Researcher: The target is the UPF0122 protein B5F80_07905 from Bacillota: MLEDVVRKGRLLDIYGPLLTERQRRCMEMYFEMDLSLTEIGEELNISRQGAYDMLRRASRSLEEYEERLHLLARNDAAREKLDQAAALLEQGTAEQIEQAAHILKEIEL

The starting binder is a nanobody, numbered sequentially along its chain: QVQLQESGGGLVMTGGSLRLSCAVSGRTYYLDYIAWFRQAPGKEREFVSGMNLLINATYSADSVKDRFTISRDKTKNTVYLQMNSLKPEDTAVYYCAAADYFDEDTYDAESGFDYWGQGTQVTVSS

Backbone model:
Amino acid sequence: MLEDVVRKGRLLDIYGPLLTERQRRCMEMYFEMDLSLTEIGEELNISRQGAYDMLRRASRSLEEYEERLHLLARNDAAREKLDQAAALLEQGTAEQIEQAAHILKEIEL
Amino acid sequence: QVQLQESGGGLVMTGGSLRLSCAVSGRTYYLDYIAWFRQAPGKEREFVSGMNLLINATYSADSVKDRFTISRDKTKNTVYLQMNSLKPEDTAVYYCAAADYFDEDTYDAESGFDYWGQGTQVTVSS
């Protein structure tokens, strides 16, 4: 449950500009502002079911973008390698510096 | 295209517990709702419990709502049915089903489900 909200927020940060303004607002109201579907419907002047349908469509679009572009997965993979290299550099032996450099060269952007 | 595979069925004593698993594969972000149904010999298939995958709302038949809990593991694309305080009348084949569209008014109608697993047998003995 918490992980799902975090994932939706991250996808919205990356791909939100590709959504319509109403879709983006709907996602923000539900996942970031914790509004109910009834409250979202009132804010957007649509029914509760209409708010659900908009949330559903927007959520599917975010996942479709990630399926094709993999920007979230690539960011996570790059961050993991950056963290590994940083940890090695904190210890700082000659071997660890060389290993950190190797890891950094393997990062794919 | 979505595939559903149940597991975790078996023989259990009255009062015991069992956890069923429904592994979901394919383009799962197209699914709105996953539910468990069961069918005892000679009876119609009946709704047990379901979960809306977008908003995490859960639904349960009155006969099981205090004993059965539906949950999911997003990292494994798996939905679970935890069955506690099992009774002989819980004996049935349990089916996992999934729907492309969730309708809050008909969440328990089998006609609303687009995909079905093969079923797993649960037998509760005295």

How does it sit?

Modeller: Every structure and binding change here comes from prediction, not experiment. The nanobody lies against target helices. In CDR1, R27, Y29 and Y30 meet an acidic patch, target E63, E64 and E67, while D32 pairs with target R56 and R60. CDR2 gathers around target Y52, CDR3 reaches target R48 through R60, and framework R72 pairs with target D4.

Researcher: What does Y29F+Y101E do?

Modeller: Binder Y29 lies along the acidic patch, hydrogen-bonding to target E67; Y101 bonds to target Q49 and D53 and leans on R56. Predicted affinity holds steady, so the start remains the parent, the design to beat. F29 still covers the patch and E101 only grazes R56, suggesting those hydrogen bonds are dispensable.

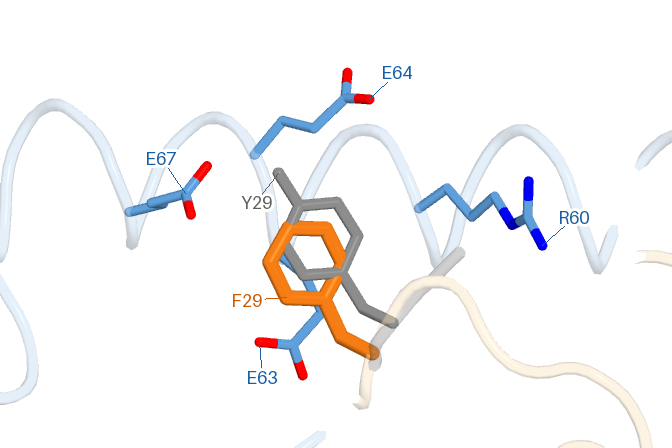
Y29F near target R60, E63, E64 and E67, with the old side chain gray, the new orange and target residues blue. Throughout, dashed lines are the polar contacts of just the one model drawn; only those that persist from model to model count as bonds in the text.

Researcher: And Y29K+I55F?

Modeller: Besides Y29, this changes binder I55, which rests against target Y30 and Y52. Predicted affinity falls sharply. No reliable pose emerges, so neither mutation can be singled out.

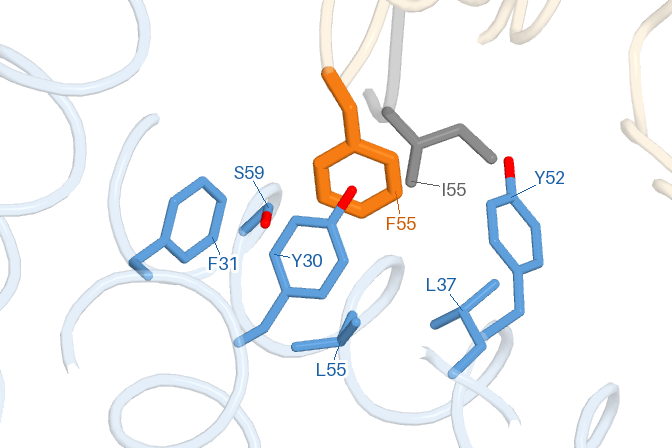
I55F among target Y30, F31, Y52 and L55.

Researcher: What about Y33M+A99L?

Modeller: These CDR1 and CDR3 residues have no lasting target contact. The modelled interaction gets stronger, making this the parent. Neither replacement engages the target, and binder Y101 loses its bond to target Q49. Contacts don't explain the gain; perhaps the loops are better supported.

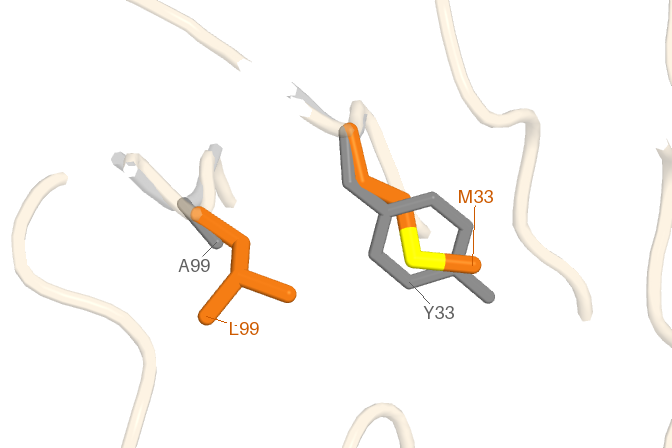
Y33M+A99L, with no target residue close enough to draw.

Researcher: How does Y29E+N52S fare?

Modeller: Binder Y29 covers the acidic patch, and N52 touches and hydrogen-bonds to target Y52. The pair is predicted to diminish binding greatly, and the pose becomes uncertain. Glutamate may repel the patch, or serine may fall short of Y52.

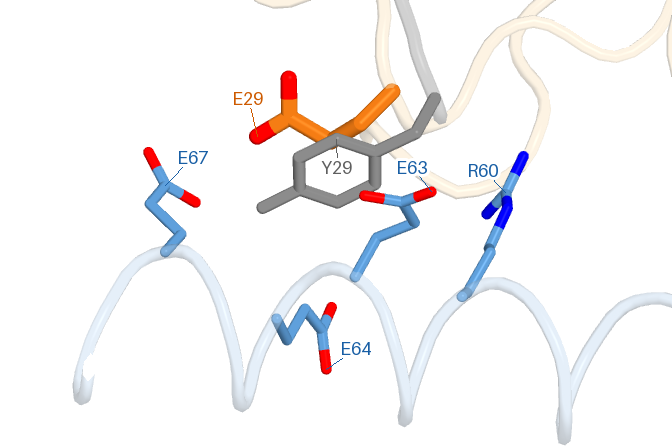
Y29E, laid onto the earlier design's pose, near target E63, E64 and E67.

Researcher: What about Y29F alone?

Modeller: It removes the hydroxyl from the ring bonded to target E67. Predicted affinity is essentially unchanged, and the parent stays. Phenylalanine still lies against all three glutamates, so the ring probably matters more than the bond.

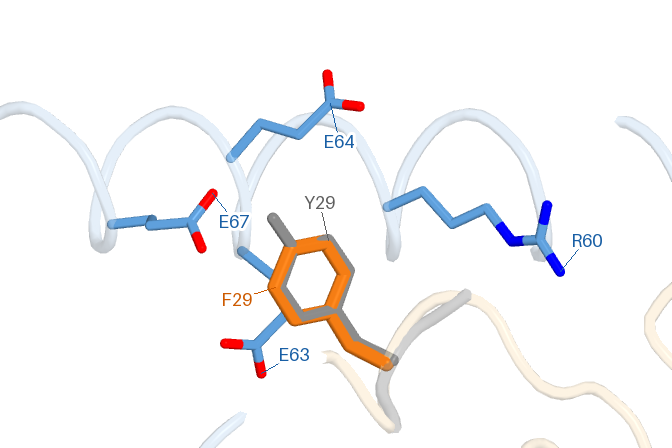
Y29F beside target E63, E64 and E67.

Researcher: And L53Y?

Modeller: Binder L53, in CDR2, has no consistent target contact. The modelled interaction gets weaker. Tyrosine finds no partner either; binder Y101 regains target Q49, but N52 no longer nestles against target Y52. The bulkier residue may disturb the loop.

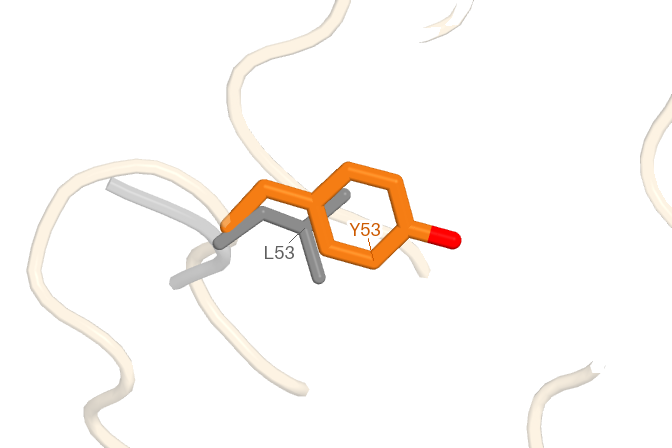
L53Y, with no target residue near enough to show.

Researcher: What happens with Y29R+E104W?

Modeller: This replaces the ring on the acidic patch and binder E104, salt-bridged to target R48. Predicted affinity falls steeply. R29 pairs with target E67 but leaves E63 and E64, and binder R27 loses its own E67 bridge. W104 spreads over target L37, R48, Q49 and Y52 without a charge pair. The new contacts apparently cannot replace the old, though either mutation could be responsible.

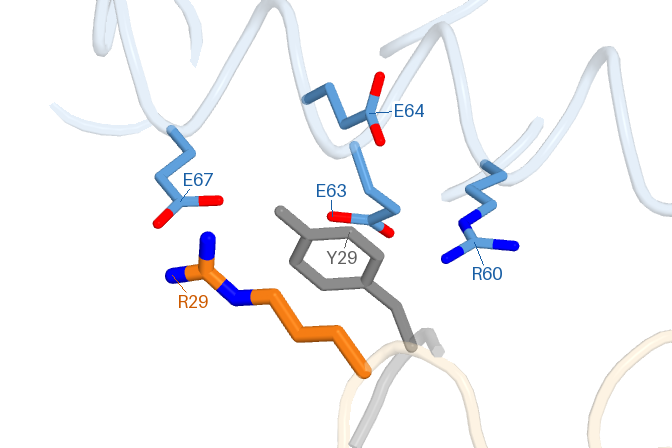
Y29R near target E63, E64 and E67.

Researcher: And D100Y?

Modeller: Binder D100 makes backbone hydrogen bonds with target R56 and R60. The modelled interaction is about as strong as before, so the parent stands. Tyrosine keeps both bonds, which presumably need no particular side chain.

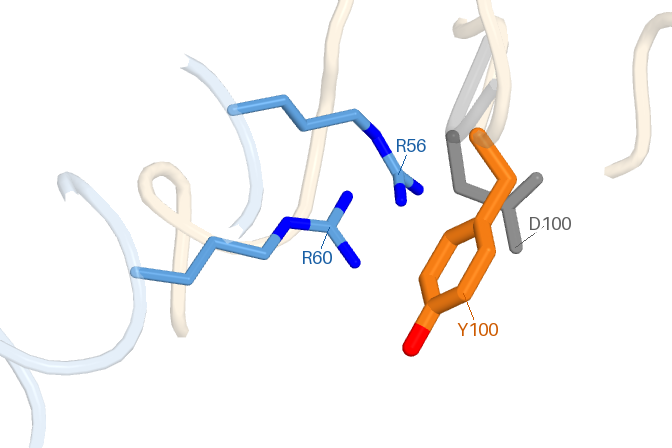
D100Y beside target R56 and R60.

Researcher: What does F102W do?

Modeller: Binder F102 rests on target Y52 and has a backbone bond with Q49. The mutation is predicted to boost binding and is carried forward. Tryptophan keeps both contacts and also presses against Q49, while binder Y101 bonds to Q49 again. The larger ring probably covers this surface more fully.

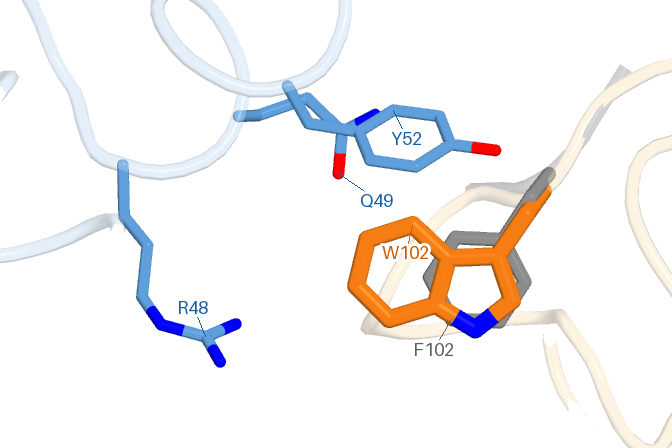
W102 replacing phenylalanine near target R48, Q49 and Y52.

Researcher: And D103L, next door?

Modeller: Binder D103 only brushes target Q49. Predicted affinity stays level, and the parent is kept. Leucine sits closer against Q49, but binder Y101 loses its bond there, so little seems gained overall.

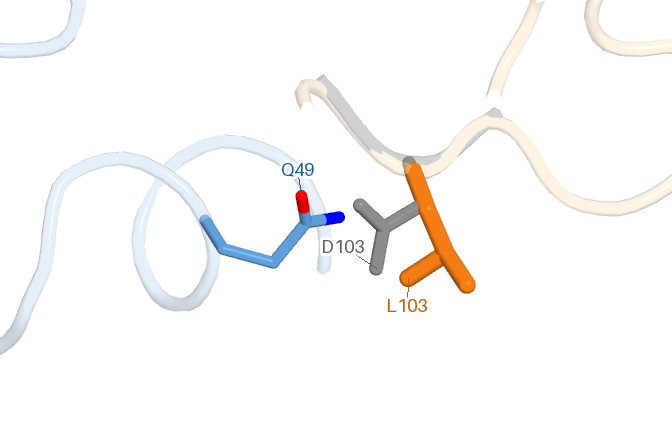
D103L beside target Q49.

Researcher: How about R27M+L54A?

Modeller: Binder R27 pairs with target E67, and L54 nestles among target F31, Y52, L55 and R56. The modelled interaction gets much weaker, with no dependable pose. Losing the charge pair, the hydrophobic filling or both could account for it.

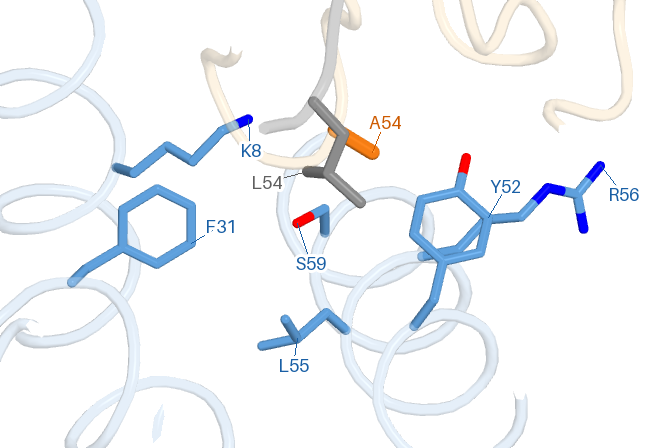
L54A among target F31, Y52, L55 and R56.

Researcher: What about L31I+D100E?

Modeller: Binder L31 skims target R60, and D100 has its backbone bonds with R56 and R60. Predicted affinity rises, and this becomes the parent. I31 still only skims R60, E100 keeps just the R60 bond, and binder Y101 and I55 lose hydrogen bonds. The contacts offer no explanation, and neither mutation can take sole credit.

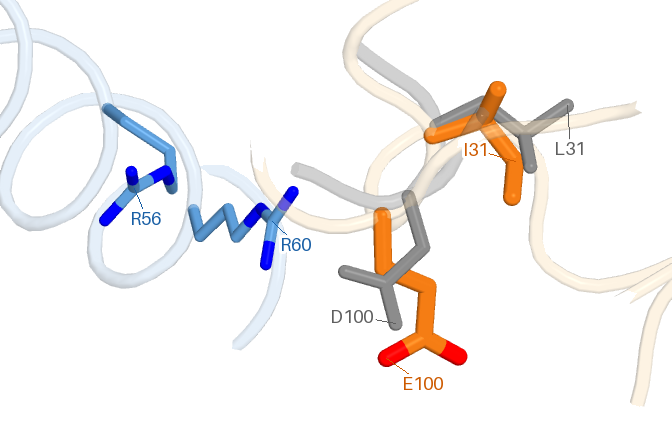
L31I+D100E near target R56 and R60.

Researcher: And E104L?

Modeller: Binder E104 has the salt bridge to target R48 and a backbone bond with Q49. The mutation is predicted to diminish binding. Leucine keeps that bond and touches target R48, Q49 and Y52, but the bridge goes, and binder D32 and N52 loosen against Y52. Charge seems more useful here than hydrophobic contact.

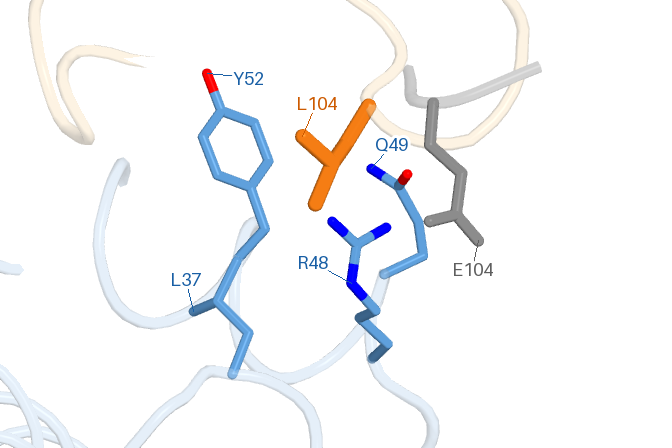
E104L near target R48, Q49 and Y52.

Researcher: What does Y29Q do?

Modeller: It replaces the ring spanning target E63, E64 and E67. The modelled interaction gets weaker. Glutamine merely grazes target R60 and E67, and binder R27 loses its salt bridge. Since phenylalanine is tolerated, a broad ring probably holds this part of CDR1 in place.

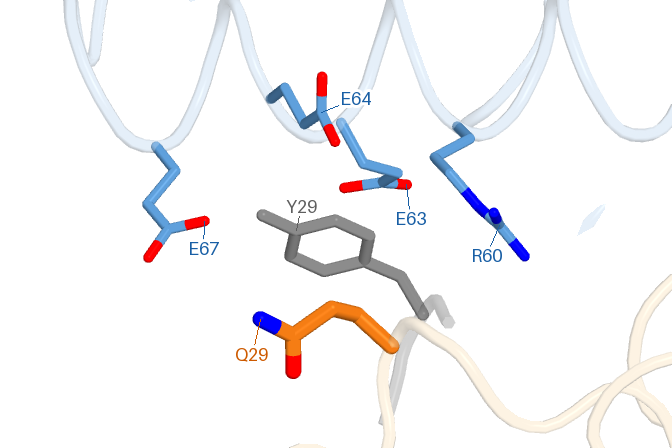
Y29Q near target R60, E63, E64 and E67.

Researcher: And W102L+E104Q?

Modeller: Binder W102 rests on target Y52, and E104 pairs with R48. Predicted affinity falls a long way. L102 hardly reaches Y52, Q104 touches it but forms no salt bridge, and binder D32 and N52 lose some close contact. Both the ring and the charge may matter, but this step cannot separate them.

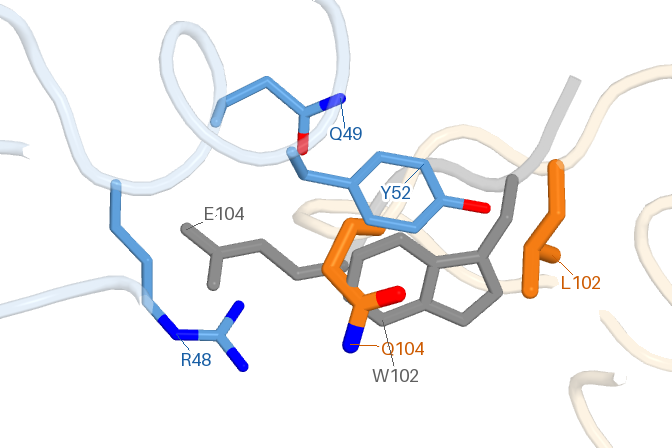
W102L+E104Q near target R48, Q49 and Y52.

Researcher: What about I55V?

Modeller: Binder I55 lies against target Y30 and Y52. The modelled interaction hardly changes, and the parent stays. Valine keeps both contacts and adds a backbone bond with target Y30, so a smaller branched residue seems sufficient.

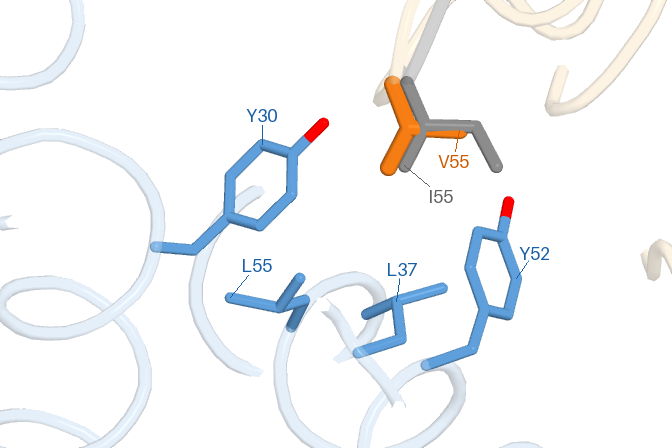
I55V among target Y30, L37, Y52 and L55.

Researcher: Which design comes out best?

Modeller: The one carrying L31I+Y33M+A99L+D100E+F102W, with a confidently modelled interface and predicted binding far stronger than the start: QVQLQESGGGLVMTGGSLRLSCAVSGRTYYIDMIAWFRQAPGKEREFVSGMNLLINATYSADSVKDRFTISRDKTKNTVYLQMNSLKPEDTAVYYCAALEYWDEDTYDAESGFDYWGQGTQVTVSS

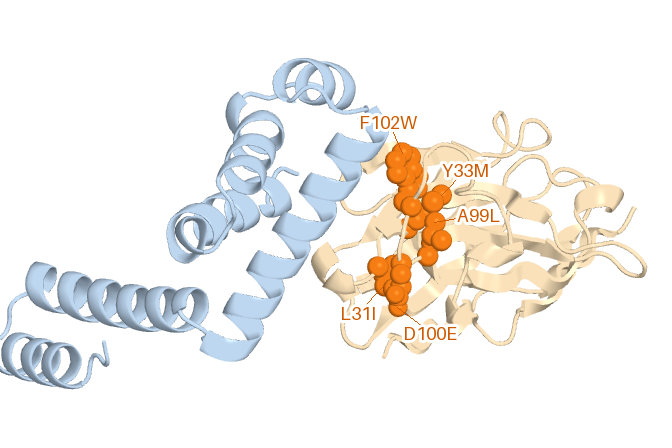
The final complex, target pale blue and binder pale orange, with side chains that differ from the start as orange spheres.

Researcher: What does this target want from a binder?

Modeller: The predictions favor an aromatic ring at binder 29 across the acidic patch, tryptophan at 102 against target Y52, and glutamate at 104 facing target R48. They favor compact branched residues at 55, and keeping R27, N52 and L54, although those three change only in paired mutations. Binder Y30, D32, R72 and K74 also carry the modelled interface but go untested.

Binder positions 100, 101 and 103 look tolerant. The pairs M33 with L99 and I31 with E100 are favored despite little new contact. The predictions argue against tyrosine at 53, flexible polar or charged residues at 29, and trading the salt bridge at 104 for more hydrophobic contact.